Shaping a minibinder against a tRNA methylase

This site asked a binder to cover greasy side chains while accommodating the charged groups scattered around them. The target was the tRNA-m1A22 methylase from the Pseudomonas syringae group, possibly a single domain of it, and the binder was a helical protein of 73 residues. Nothing was measured in the lab: the structures were computed, and every effect was judged from the modelled interface.

Target sequence: MPTGARLADIGSDHGYLPVALMKRGVITAAVAGEVALTPFCAAERTVRENDLDQRIIVRLANGLAAIEPGDGITAVSICGMGGETIRDILDSGKARLNGRERLILQPNGGEQPLRVWLMENGYRIVCEEVLRENRFDYEIIIAEPEGPVT

Starting binder: MRSRPAALLRILRIAAQEGFLREARRERGPKRAADAAVELYLVGEDEGVDPDDDEEVRAFVRRFRREFFEESR

The two are predicted to dock like this:
Amino acid sequence: MPTGARLADIGSDHGYLPVALMKRGVITAAVAGEVALTPFCAAERTVRENDLDQRIIVRLANGLAAIEPGDGITAVSICGMGGETIRDILDSGKARLNGRERLILQPNGGEQPLRVWLMENGYRIVCEEVLRENRFDYEIIIAEPEGPVT
Amino acid sequence: MRSRPAALLRILRIAAQEGFLREARRERGPKRAADAAVELYLVGEDEGVDPDDDEEVRAFVRRFRREFFEESR
Repeated sequence: MPTGARLADIGSDHGYLPVALMKRGVITAAVAGEVALTPFCAAERTVRENDLDQRIIVRLANGLAAIEPGDGITAVSICGMGGETIRDILDSGKARLNGRERLILQPNGGEQPLRVWLMENGYRIVCEEVLRENRFDYEIIIAEPEGPVT
Repeated sequence: MRSRPAALLRILRIAAQEGFLREARRERGPKRAADAAVELYLVGEDEGVDPDDDEEVRAFVRRFRREFFEESR
């Protein structure tokens, strides 16, 4: 992550990822987006209990609608979802992105449509890994916009 | 294997080999384990862990694992 990274964590659930990265100094600010009320409230509680409610904004929103103008997002994480769901989130909310954000994606299978979407929409897959552990996979895709990066 | 992003994925591979991701899934659930995998990668990148130094990677993974489970309050 570049210095001063600002993360949008989509489908954050209990808000653990943005809080953990903030506490380790990896990011300086975050938006935690969640579409359902129960995980939204859980994320708000986690953020408040860690005294981070001034730097992490929790929003009840569908997908990338959680990102608002002025948030200054430099990276987007979408984790723990099927690859087709991640693709749909990215496709439907592409207008919320400025085209400079790093994508940190963890599909739970079905990643081929996601890979196709990334390449068709001007992203380069910088690295990816599939980790098989017993009956469970962990897939990570790091993608960055193609073209000049300042 | 000189690409730094691809080399950094070795941290996740070693974490999986040591059973951390399976343990995290068992103890904290699938979403928390998915988040932990992403966190481990990004923290390793930020700390400048040398992915080609097996002792450094294993020390990092074990420290991260210890800290992860100490947050079980």

The binder's first helix lay along the target's strand residues Val126 to Leu131, and its second met Phe136 and Tyr138. Its third crossed the target's Leu17, Ile104 and Gln106, while its fourth reached Arg24. Each round changed the parent sequence, meaning the best binder so far, and was compared with it.

Round 1 changed Arg25 to Phe and Glu71 to Arg, and the pair was predicted to boost binding. In the second helix, Phe25 rested against the target's Phe136 as the arginine had, now pairing two aromatic rings. Loop residue 71, previously without a lasting contact, came near the target's Arg24, an unpromising meeting of like charges, but the binder's Arg73 gained contact with the target's Tyr16. Neither change could be credited alone, and both were carried forward.

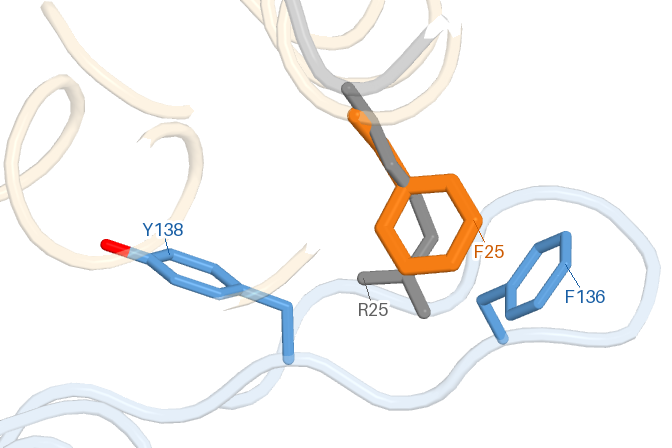
Arg25 to Phe beside target Phe136 and Tyr138, with the old side chain gray, the new one orange and target residues blue. Throughout, dashed lines are the polar contacts of just the one model drawn; the text follows the consensus of the predictions, so the two can differ.

In round 2, Ala6 to Asn was predicted to diminish binding. The alanine, in the first helix, had grazed the target's Cys127, whereas asparagine made no stable contact. The binder's Leu9 lost Cys127 and Glu128 as Leu8 moved onto the target, suggesting that the larger, polar residue shifted the helix. The parent stayed.

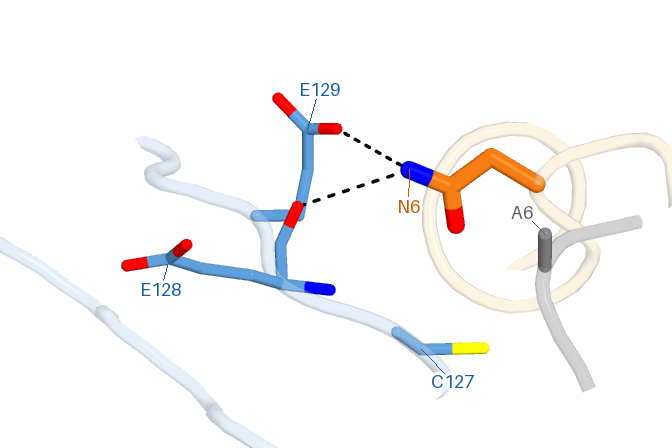
Ala6 to Asn near target Cys127, Glu128 and Glu129.

Round 3 combined Leu12 to Tyr with Val38 to Tyr, and predicted binding was greatly diminished. In the parent, Leu12 of the first helix touched the target's Ile140, and Val38 of the third touched Leu17 and Ile104. The variant could not be placed reliably, so its contacts were unknown. One or both rings may have been too bulky, and the pair was dropped.

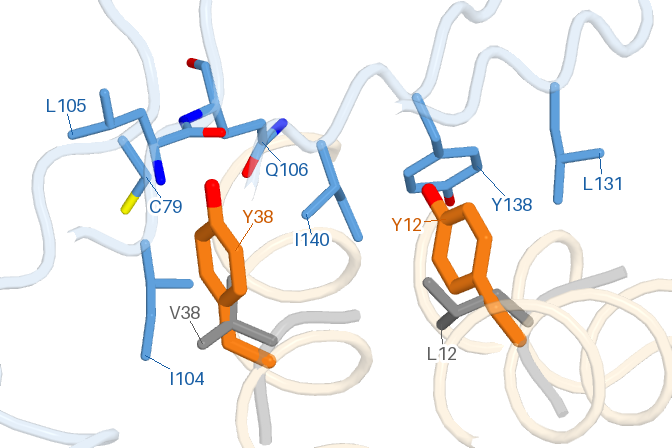
Val38 to Tyr and Leu12 to Tyr among target Ile104, Gln106, Leu131 and Ile140.

Arg22 to Glu, in round 4, left predicted binding about the same. This second-helix residue kept its hydrogen bond to the target's Glu133, which involved the backbone. The glutamate gained a salt bridge to the target's Arg135 and contact with Phe136, perhaps offset by lying near the equally negative Glu133. It was not kept.

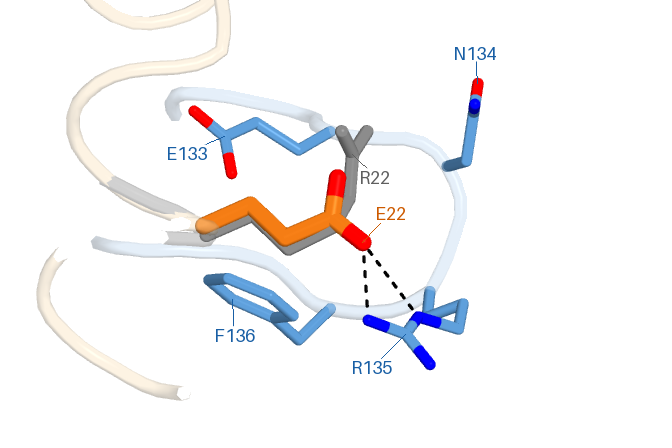
Arg22 to Glu beside target Glu133, Arg135 and Phe136.

Round 5 changed Ala37 to Met, which was predicted to boost binding. From the third helix, alanine had made no consistent contact, while methionine reached the target's Leu131, Tyr138, Glu139 and Ile140. Its long, flexible, nonpolar side chain probably filled unused space against these strands. Met37 joined the parent sequence.

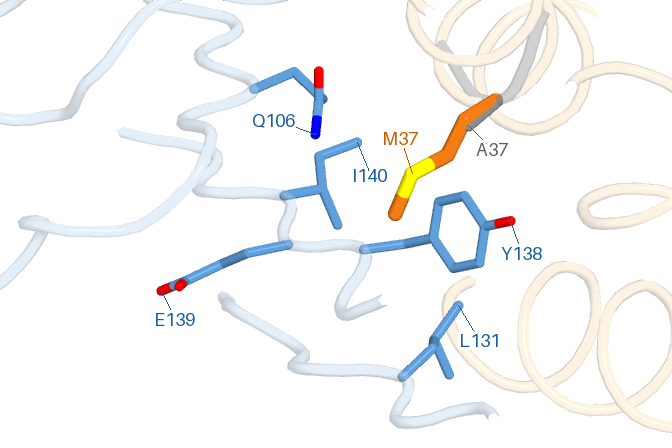
Ala37 to Met among target Leu131, Tyr138, Glu139 and Ile140.

With Asp46 to Tyr in round 6, predicted binding hardly moved. The aspartate, in the third helix, had touched the target's loop residue Val26. Tyrosine kept that contact, leaned on Gly25 and hydrogen-bonded to its backbone. These additions brought no evident benefit, and the parent stayed.

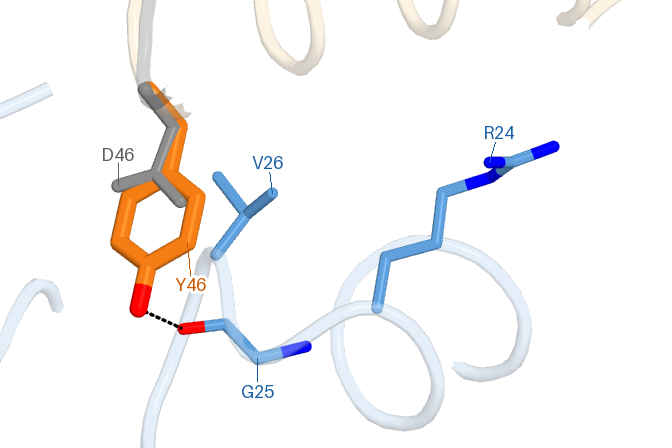
Asp46 to Tyr beside target Gly25 and Val26.

Round 7 paired Phe25 to Arg with Ala34 to Pro, which together were predicted to diminish binding sharply. Residue 25 still touched the target's Phe136, and Pro34 added Tyr138 to alanine's contact with Gln106. However, the neighbouring Lys31, Arg32 and Asp35 of the third helix lost the target's Asp13, Tyr16 and Leu17, respectively. Proline lacks the backbone hydrogen that helices use for bonding, making it the likelier cause. Both changes were discarded.

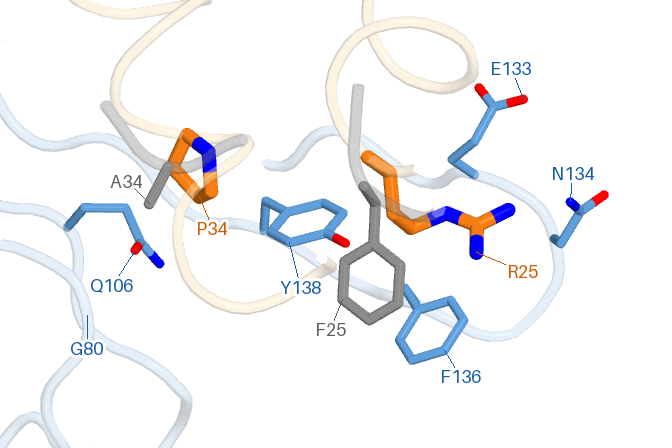
Ala34 to Pro and Phe25 to Arg near target Gln106, Phe136 and Tyr138.

In round 8, Ala16 to Phe with Arg22 to Glu made little difference to predicted binding. Ala16, in the first helix, had only brushed the target's Leu131 and Glu133; the ring lay against both and Arg132. Glu22 exchanged arginine's faint contacts for one with the target's Phe136, but again sat near Glu133. Neither was retained.

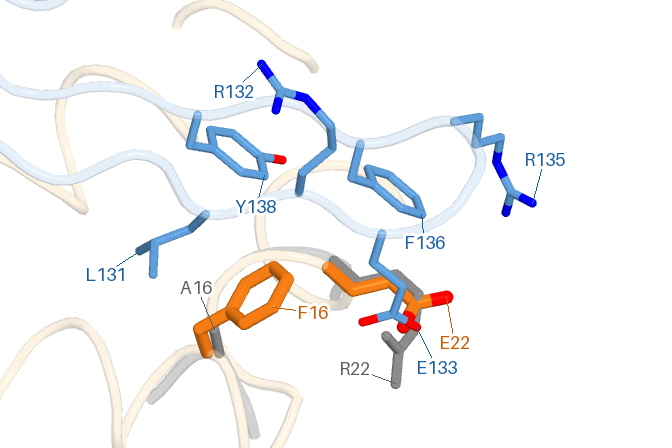
Ala16 to Phe and Arg22 to Glu near target Leu131, Arg132, Glu133 and Phe136.

Round 9 tried Pro5 to Leu and Phe25 to Arg, with essentially no effect on predicted binding. In the first helix, leucine kept proline's contact with the target's Val126 and also reached Arg102. Arg25 still lay on the target's Phe136, so an aromatic ring there seemed dispensable. The parent stayed.

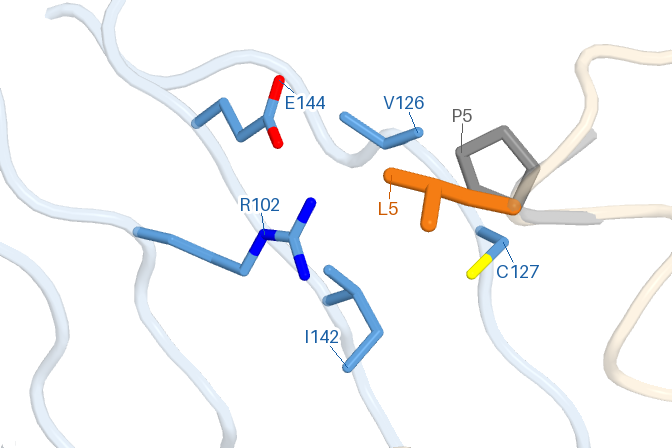
Pro5 to Leu beside target Arg102 and Val126.

Asp35 to Glu and Glu45 to Gln, both in the third helix, made up round 10 and were predicted to diminish binding. Glu35 still touched the target's Leu17 but brought its negative charge near Asp9. Gln45 kept the hydrogen bond to the target's Met1 backbone, while the salt bridge to Arg102 became a hydrogen bond. The binder's Val38 also lost Leu17. Either repulsion or the lost charge pair could have been responsible, and neither change was kept.

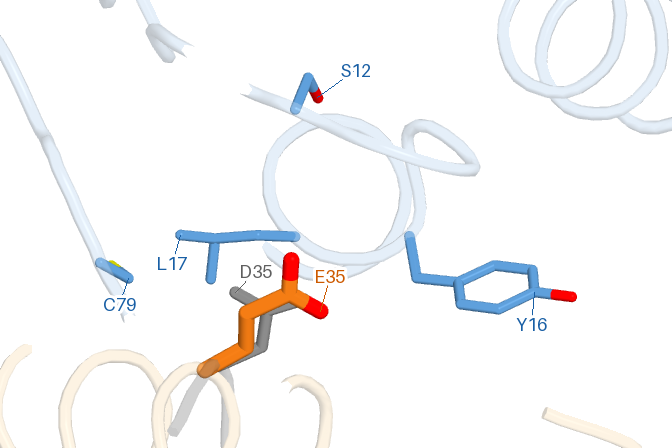
Asp35 to Glu near target Tyr16 and Leu17.

Round 11 tested Arg22 to Glu alone on the parent containing Met37, and predicted binding held level. Arginine had scarcely reached the target's Glu133 and Tyr138. Glutamate hydrogen-bonded to Asn134 but remained near the negative Glu133. Its partners varied between rounds, suggesting a loosely held position, and it was not adopted.

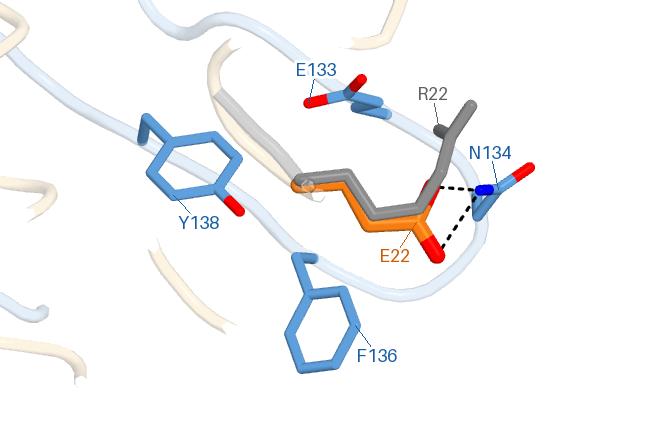
Arg22 to Glu beside target Glu133 and Asn134.

For round 12, Leu42 to Phe and Phe64 to Tyr were predicted to diminish binding severely. In the third helix, Phe42 kept the target's Leu21 and Ile104 but traded Met1 for Leu7. In the fourth, Tyr64 lost the contact that phenylalanine had made with the target's Arg24, whose salt bridge with the binder's Glu39 gave way to one with Glu47. Extra bulk may have rearranged this region, though the two effects could not be separated. The parent stayed.

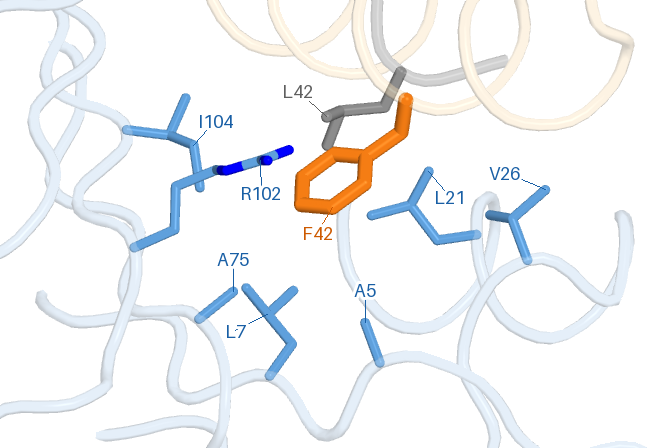
Leu42 to Phe among target Leu7, Leu21 and Ile104.

Round 13 made Ala34 to Pro by itself, and predicted binding was again much diminished. Proline touched the target's Gln106 and Tyr138, but the binder's Lys31 lost Asp13, Asp35 lost Leu17 and Met37 lost Tyr138. Proline alone was therefore enough for a loss like that of round 7, probably by distorting the third helix. It was discarded.

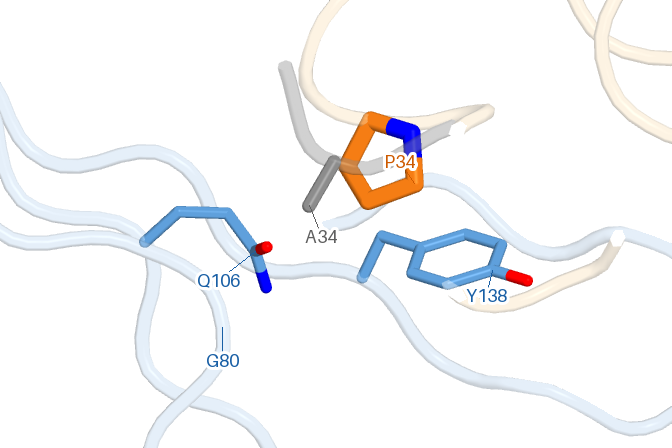
Ala34 to Pro near target Gly80, Gln106 and Tyr138.

In round 14, Leu9 to Ala with Phe25 to Arg left predicted binding roughly unchanged. Alanine gave up leucine's contacts with the target's Cys127 and Glu128, keeping Glu129, while Arg25 stayed on Phe136. The binder's Ala6 gained a backbone-to-backbone hydrogen bond with the target's Val126, so the first helix may have compensated by settling closer. The parent stayed.

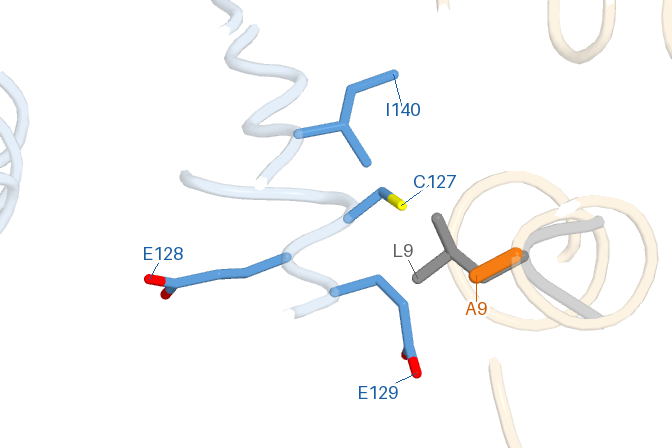
Leu9 to Ala beside target Cys127, Glu128 and Glu129.

Round 15 joined Ala16 to Phe with Phe25 to Arg, and predicted binding was neither boosted nor diminished appreciably. Phe16 spread across the target's Leu131, Arg132, Glu133 and Tyr138, well beyond alanine's reach, and Arg25 kept Phe136. As in round 8, covering more of this surface brought no clear gain, and the changes were dropped.

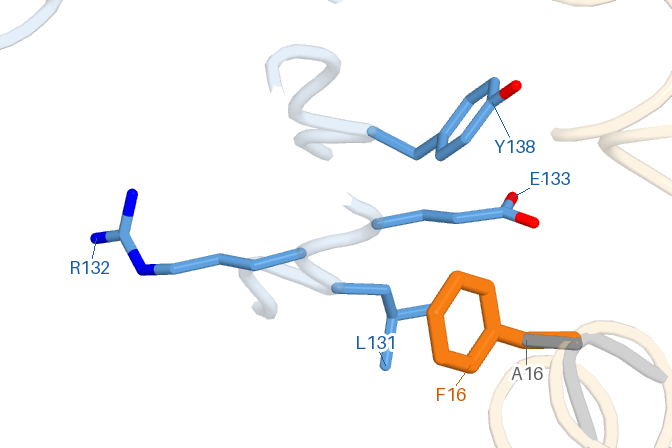
Ala16 to Phe against target Leu131, Arg132, Glu133 and Tyr138.

Leu12 to Met and Arg73 to Lys, in round 16, were predicted to diminish binding. Met12 left the target's Ile140 for Glu129 and Leu131, and the binder's Pro5 and Leu9 lost contacts along the same stretch. At the binder's tail, Lys73 barely reached the target's Tyr16 and lacked arginine's salt bridge to Glu49. Either loss might have mattered, and the parent stayed.

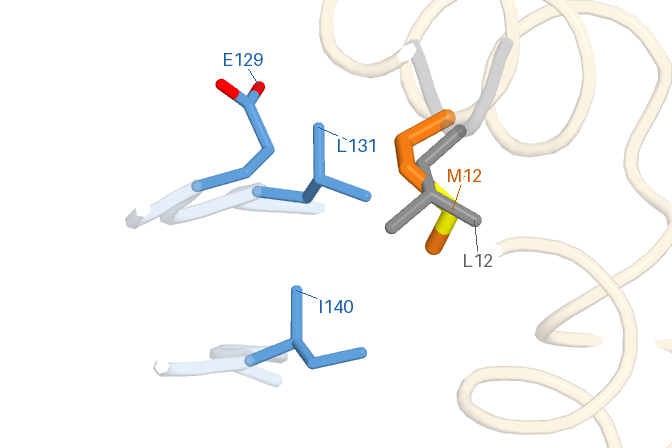
Leu12 to Met near target Glu129, Leu131 and Ile140.

Round 17 changed Ser72 to Asn, with no appreciable shift in predicted binding. Neither small polar residue made lasting contact with the target from this loop position, and the change was not kept.

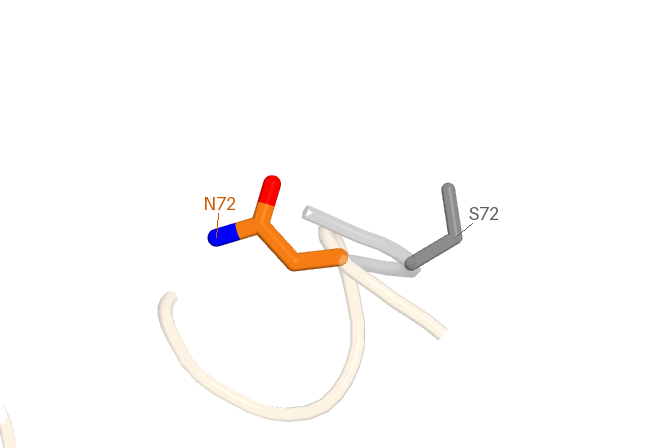
Ser72 to Asn, with no target residue close enough to draw.

The best design was the parent from round 5, carrying Arg25 to Phe, Ala37 to Met and Glu71 to Arg. It had a confidently modelled interface and was predicted to bind far better than the starting binder.

Final binder: MRSRPAALLRILRIAAQEGFLREAFRERGPKRAADAMVELYLVGEDEGVDPDDDEEVRAFVRRFRREFFERSR

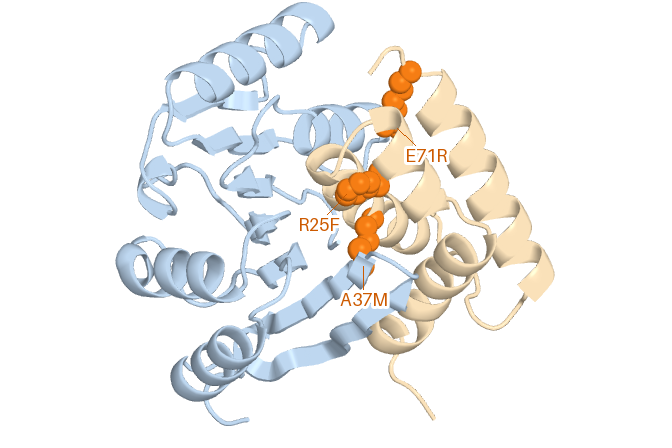
The final complex, with the target pale blue, the binder pale orange and side chains that differ from the start as orange spheres.

Overall, the predictions favored an undistorted third helix with well-fitted nonpolar side chains. The clearest preference was for methionine over alanine at binder position 37, against the target's Leu131, Tyr138 and Ile140, and for alanine over proline at 34. Val38 and Leu42 covered the target's Leu17, Leu21 and Ile104, and Leu12 met Ile140. Aromatic replacements at those binder positions fared badly, although they were only tried in paired changes.

Around this core, the favored design paired the binder's Glu45 with the target's Arg102, Glu39 and Glu67 with Arg24, and Arg73 with Glu49 and Tyr16. It also kept binder Phe64 against Arg24 and a short acid at 35. Binder positions 5, 9, 16, 22, 25, 46 and 72 appeared tolerant of the changes tried. The predictions argued against asparagine at 6, and above all against proline at 34 or bulky changes that might crowd the core.